Interviewer: The target is a type II toxin-antitoxin system VapC family toxin from Mucilaginibacter: MQLLIDTQAILWFQASDDRLSKTAKQLIEDPANQCYISMASLWEMAIKVALKKLDIEIGYENFYSYLIGKQFEILDITPYHLSKLTSMPHHHGDPFDRLIISQAISENLTIISADQHFKAYPASVVW

The starting nanobody, numbered sequentially like the target, is: QVQLVETGGGLVQAGGSLRLSCAASGNLSYVLMMGWYRQAPGKQRELVAAILIGGYTEYADSVQGRFTISRDNAKNAVYLQMNSLTPEDTAVYFCNALKVSEDRRSGLVAYWGQGTQVTVSS

In silico complex, binder last:
């Protein structure tokens, strides 16, 4: 499967946090699956760390190295993703989530997320 | 390329107000965020306020409720309204823009203004 992991899910996965579902953990750990992390998630984390609203225990730079070391692919944000974002309905206001959803739709990826707001969009979501 | 020019800095008494302006020009396609950073003497530059695509805003806890970031898309300008200023707000304030690179392999690119001095006297 081609998977796009949302921000909270990847934070829980790195921390071995039990709030990550067993299904999500198994999907992420399955070597048959290609896992992506959006640049939007990296942007969200960087802003929230800078505002002291998120504490990444190992630090932001070590978290980035962890992602690369686990062979997660970073999904860049492109002009096409932004164009898709502007045409999407506003079911909720979180700009990071809406950008992740636009990328998943554009790239035909399945989102790993516990957030029920994602189900309002025409994207495949698993948890 | 994006050019950012800050105006509105100056000297103000504690408890006073200032409004900073940031005029943006150049290729403004695909801007994800504009924001204000500040740097006090001997300190690291810190994010103060950001306005994201779609108009969503974020603030540092130290300025929440006192500062308001806003955008005028017609003028390509971003503003920082600063109220209830204290001497601890004294710094050089920098406008910042984050955009998607037109070279899709390069990811995100940041642009900075020259900075404007804000001095709050007791």
């Amino acid at each position: 499967m081609q998977l796009l992991i949302d921000t909270q899910a990847i934070l829980w996965f790195q921390a071995s946090d039990d709030r990550l579902s067993k299904t999500a953990k198994q999907l992420i750990e399955d070597p048959a699956n290609q896992c992506y992390i959006s640049m939007a998630s990296l942007w969200e984390m960087a802003i929230k760390v800078a505002l002291k609203k998120l504490d990444i225990e190992i630090g932001y730079e070590n978290f980035y190295s962890y992602l690369i070391g686990k062979q997660f692919e970073i999904l860049d944000i492109t002009p096409y993703h932004l164009s898709k974002l502007t045409s999407m309905p506003h079911h909720h206001g979180d700009p990071f989530d809406r950008l992740i959803i636009s990328q998943a739709i554009s790239e035909n990826l399945t989102i790993i997320s516990a957030d029920q707001h994602f189900k309002a969009y025409p994207a495949s979501v698993v948890w | 390329q994006v050019q950012l020019v800050e105006t509105g800095g100056g000297l103000v008494q504690a408890g006073g107000s200032l409004r900073l302006s940031c005029a943006a020009s150049g290729n403004l396609s695909y801007v994800l965020m504009m924001g204000w950073y500040r740097q006090a003497p001997g300190k690291q530059r810190e994010l103060v306020a950001a306005i994201l695509i779609g108009g969503y805003t974020e603030y540092a806890d130290s300025v929440q409720g006192r500062f308001t970031i806003s955008r005028d898309n017609a003028k390509n300008a971003v503003y920082l309204q600063m109220n209830s200023l204290t001497p601890e707000d004294t710094a050089v304030y920098f406008c910042n823009a984050l955009k998607v690179s037109e070279d899709r392999r390069s990811g995100l690119v940041a642009y900075w203004g020259q900075g404007t001095q804000v001095t709050v006297s007791s």

Designer: All structures and binding outcomes here are computational estimates, and none has been measured.

Interviewer: What does Y30→A, in the binder's CDR1, do?

Designer: The predicted effect is negative. The tyrosine rests against target P79 and L82, whereas alanine only grazes L82. A methyl group is probably too small to cover that nonpolar patch. The starting design remains the running best.

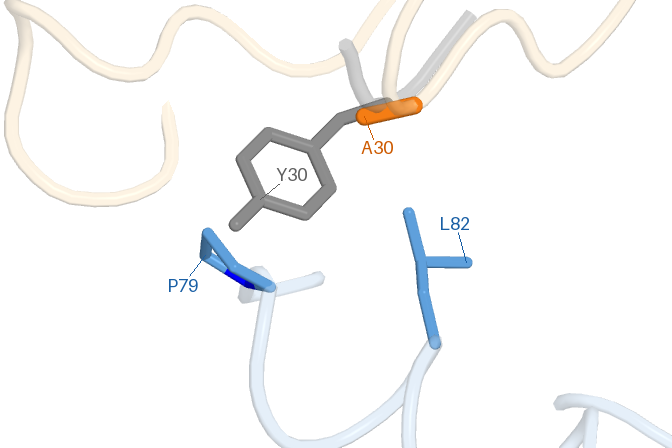
Y30→A beside target P79 and L82, with the old side chain in gray, the new one in orange and target residues in blue. Only one of the repeated predictions is pictured each time, with dashes for its possible hydrogen bonds; the text goes by what most predictions agree on, which may be fewer bonds.

Interviewer: And Y59→Q, in CDR2?

Designer: Predicted binding is essentially unchanged. Both residues hydrogen-bond to target K53 through their backbone, which may be why the side chain matters little. Y59 stays.

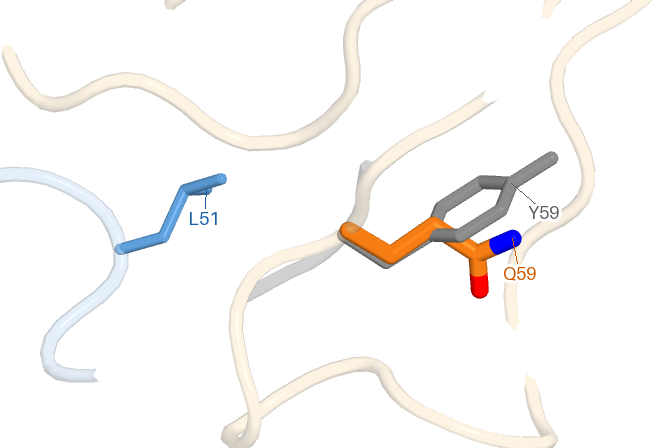
Y59→Q, shown with target L51.

Interviewer: How does L108→K, in CDR3, fare?

Designer: It is computed to be strongly unfavorable. The leucine lies against target M39, and with lysine the model cannot place the binder reliably. There are no new contacts to interpret, but a charge plausibly suits that greasy spot poorly. Leucine is kept.

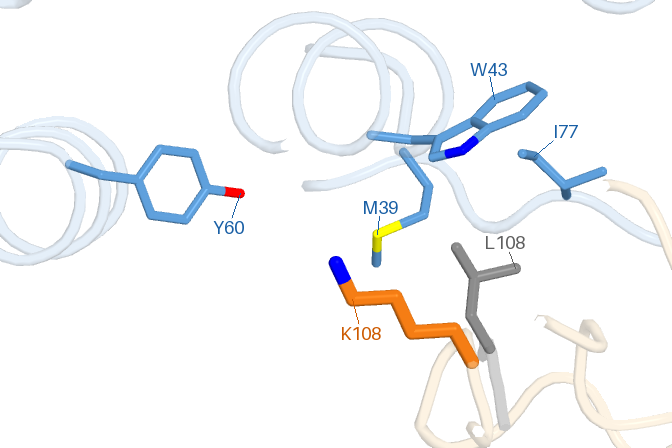
L108→K laid onto the earlier design's pose, with target M39, W43, Y60 and I77.

Interviewer: Back in CDR1, what about Y30→R?

Designer: That variant is much less likely to bind, by the model, and is dropped. Where tyrosine covers target P79 and L82, arginine leaves the whole binding arrangement uncertain. It has ample length, so the patch seems to need more than size, perhaps an uncharged ring.

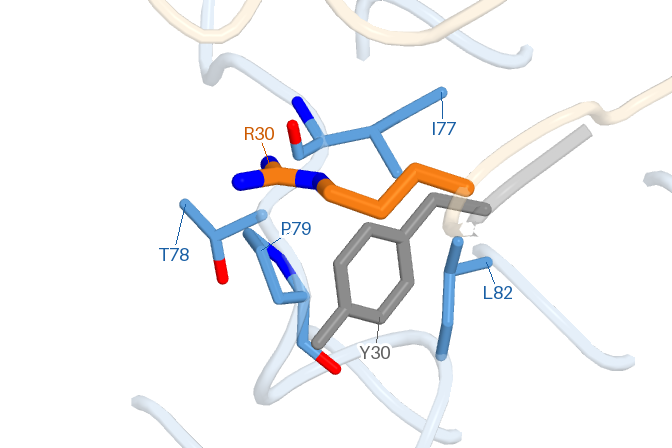
Y30→R superimposed on the earlier design's pose, near target I77, T78, P79 and L82.

Interviewer: What comes of Y56→S, in CDR2?

Designer: It is expected to hurt. The tyrosine sits against target P95, which serine hardly reaches, and binder I53 also loses its contact with target L85. Aromatic rings often stack well on proline, and this one may help steady the loop. The running best is still the starting design.

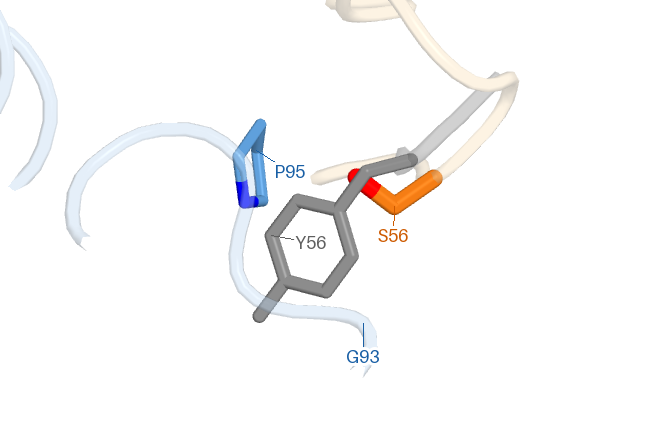
Y56→S with target G93 and P95.

Interviewer: In the same region, what does E58→M give?

Designer: A better predicted binder. Glutamate touches target L51 and forms a salt bridge with target K53. Methionine keeps the L51 contact and adds target I47, K48 and F96, while binder D61, in the framework, takes over the bridge to K53. A flexible, nonpolar side chain appears to fit this largely hydrophobic site, and the charge pairing survives elsewhere. This becomes the running best.

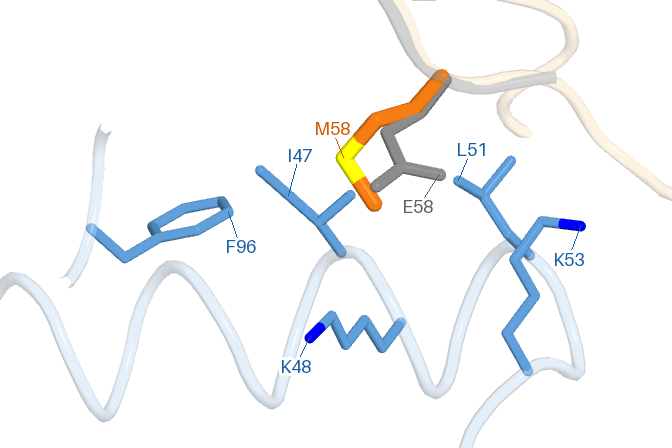
E58→M among target I47, K48, L51, K53 and F96.

Interviewer: How does the round with L32→D, in CDR1, turn out?

Designer: The predicted effect is strongly negative, so L32 stays. Leucine nestles against target W43 and L82, while the aspartate variant has no dependable placement. A likely reason is the cost of stripping water from a carboxylate between hydrophobic side chains.

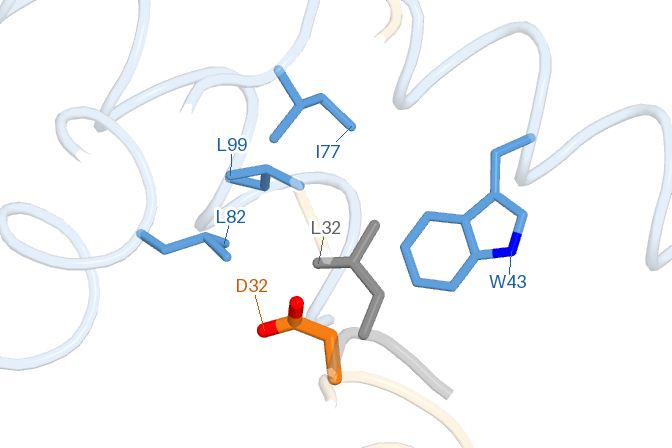
L32→D laid onto the earlier design's pose, with target W43, I77, L82 and L99.

Interviewer: What about R104→Y, in CDR3?

Designer: It is computed to be about neutral. In the running best, the arginine leans on target T78, whereas tyrosine makes no consistent contact. That suggests the interaction contributes little. The substitution is not carried forward.

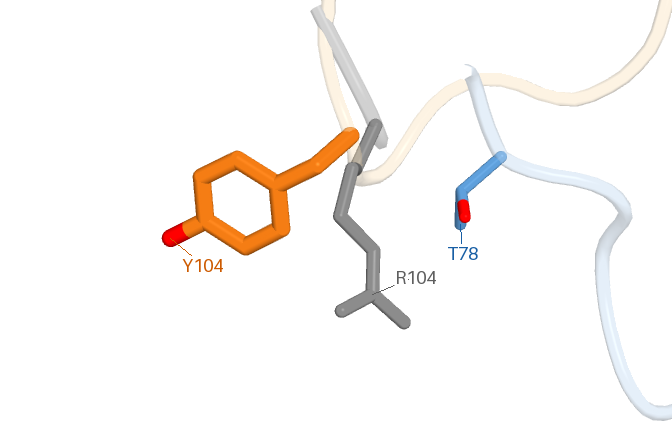
R104→Y, shown with target T78.

Interviewer: And Y30→I?

Designer: It makes a poorer predicted binder. Isoleucine fails to hold the tyrosine's contacts with target P79 and L82, and binder I53 loses touch with target L85. Hydrophobicity alone seems insufficient. Taken with alanine and arginine, this points to the reach and flat face of the ring, and Y30 is retained.

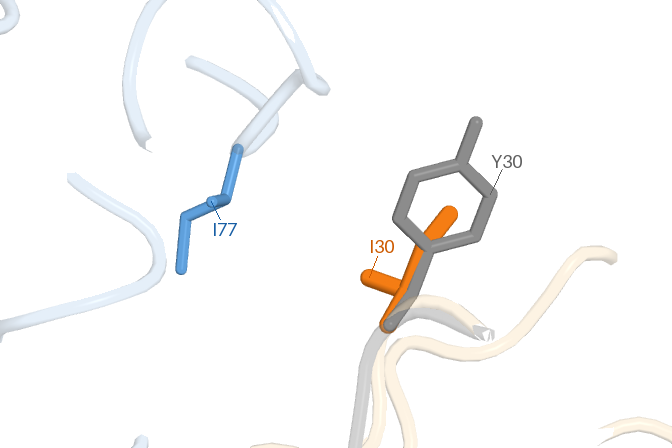
Y30→I with target I77, the old binder laid onto the new pose.

Interviewer: What happens with V100→H, in CDR3?

Designer: It is expected to hurt a great deal. Valine contacts target I77, T78, P79 and L82. Histidine keeps them all and adds a hydrogen bond to the backbone of I77, so the contacts do not explain the result. Burying a larger, more polar group may cost more than the bond returns. Valine stays.

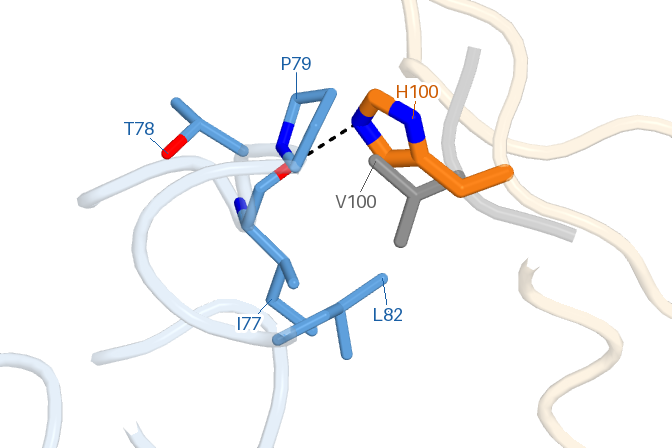
V100→H beside target I77, T78, P79 and L82.

Interviewer: How about L52→W, in CDR2?

Designer: By the model, that design is far less likely to bind. Leucine fits against target W43, P95 and F96, but with tryptophan no trustworthy complex emerges. My inference is that the double ring is too bulky for the space. The running best keeps L52.

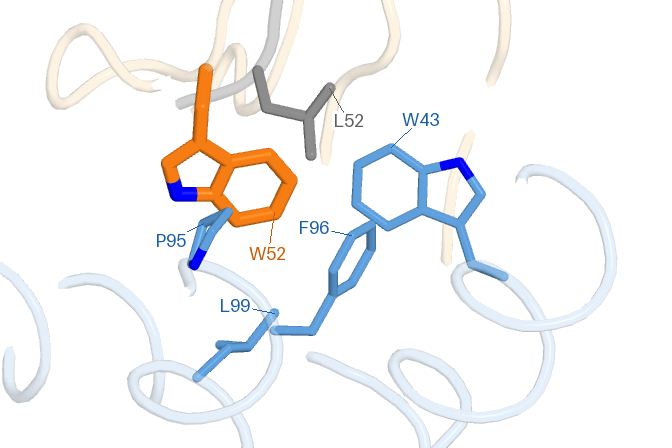
L52→W overlaid on the earlier design's pose, with target W43, P95, F96 and L99.

Interviewer: What does L108→P do?

Designer: It is computed to be unfavorable and is set aside. Leucine's contact with target M39 dwindles to a light brush. Proline is shorter and restricts the backbone, and either could matter. Together with the lysine result, this suggests a need for a nonpolar side chain with enough reach.

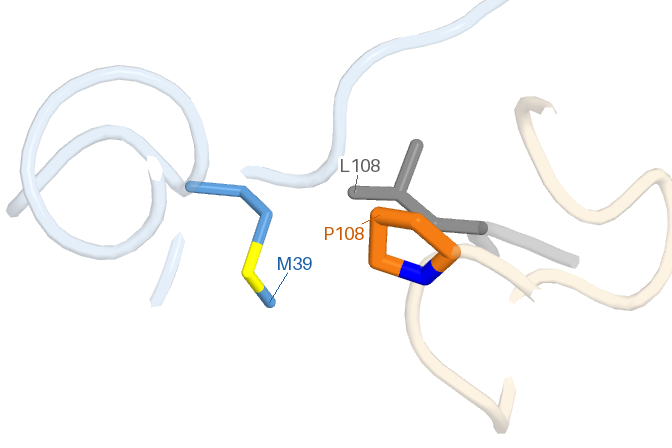
L108→P next to target M39.

Interviewer: And I53→Y, in CDR2?

Designer: That is expected to help. Isoleucine contacts only target L85. Tyrosine also reaches target W43 and P95 and hydrogen-bonds to the P95 backbone, while binder L108 gains a contact with W43. The ring probably covers more nonpolar surface while offering its hydroxyl to a backbone carbonyl. Y53 joins M58 in the running best.

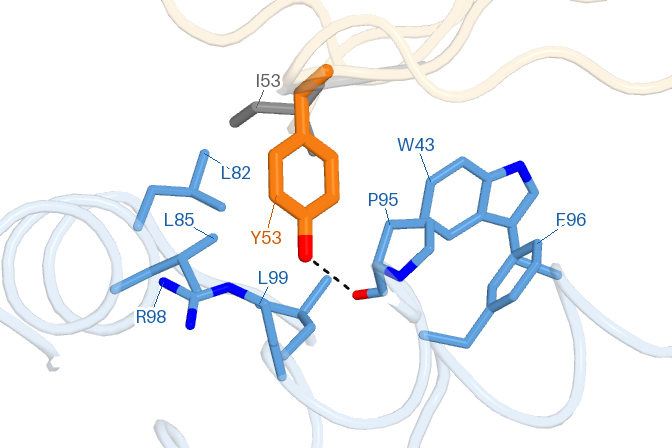
I53→Y among target W43, L82, L85, P95, F96, R98 and L99.

Interviewer: What is the result of Y56→K?

Designer: A much poorer predicted binder. Lysine touches target P95, as tyrosine does, and even adds a salt bridge with target D94, so the contacts alone do not account for it. Since serine is also unfavorable, the ring against proline may be what counts, and an exposed salt bridge often adds little. Y56 remains.

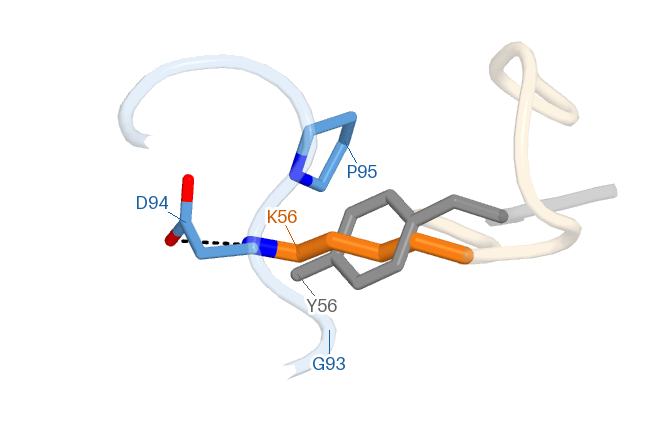
Y56→K with target G93, D94 and P95.

Interviewer: What about G55→D/L98→D/S106→R/A110→S, with the first in CDR2 and the others in CDR3?

Designer: Together their predicted effect is positive, and all are carried forward. Binder D98 still lies against target W43, as leucine does, and adds a hydrogen bond, presumably to the indole NH. Binder positions 55 and 110 have no stable contact before or after, and R106 loses the serine's faint touch on target D76.

Elsewhere, binder E46 gains a salt bridge with target K52, and binder L47 forms a backbone-to-backbone hydrogen bond with target A50. Binder Y53 gives up target W43 and picks up L99. The new polar contacts may contribute, but the substitutions arrive together, so none can be credited alone.

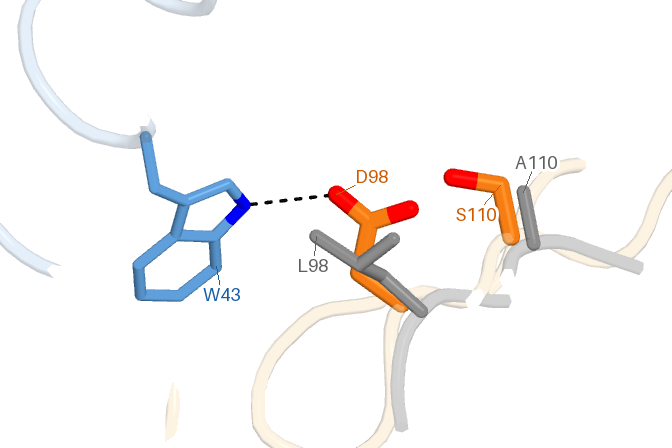
L98→D/A110→S, shown with target W43.

Interviewer: Which design is the best overall?

Designer: The one carrying I53→Y/G55→D/E58→M/L98→D/S106→R/A110→S. It is a far better predicted binder than the start, and its interface is modelled with confidence. Its sequence is: QVQLVETGGGLVQAGGSLRLSCAASGNLSYVLMMGWYRQAPGKQRELVAAILYGDYTMYADSVQGRFTISRDNAKNAVYLQMNSLTPEDTAVYFCNADKVSEDRRRGLVSYWGQGTQVTVSS

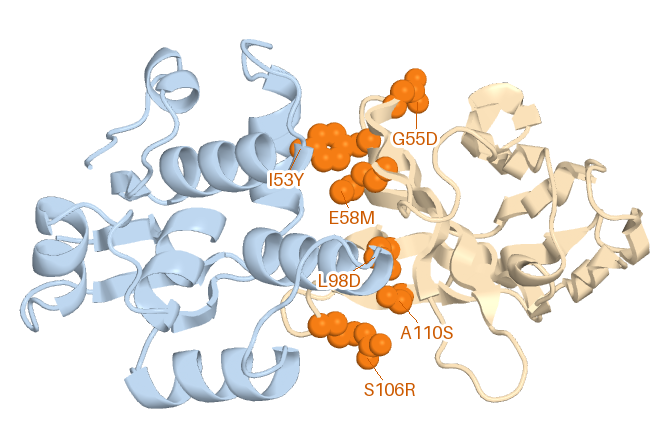
The whole final complex, with the target in pale blue, the binder in pale orange and side chains that differ from the start as orange spheres.

Interviewer: So what does this target want from a binder?

Designer: The predictions favor well-fitted nonpolar cover around target W43. Binder L32, M33, L52 and L108 surround that residue, and M58 extends the cover over target I47, L51 and F96. A compact valine at binder position 100 suits the target surface formed by I77, T78, P79 and L82. Tyrosines are favored at the target's prolines, with binder Y30 on P79 and binder Y53 and Y56 on P95.

Polar contacts complete the modelled interface. Binder E46 and D61 pair with target K52 and K53, and binder L47 and Y59 make backbone hydrogen bonds. Binder D98 bonds to target W43, though it is supported only as part of its group.

The predictions argue against charges at binder positions 30, 32, 56 and 108, against losing the rings at 30 and 56, and against tryptophan at 52, histidine at 100 or proline at 108. An extra hydrogen bond or salt bridge is not enough to improve predicted binding when the new side chain otherwise suits its site poorly.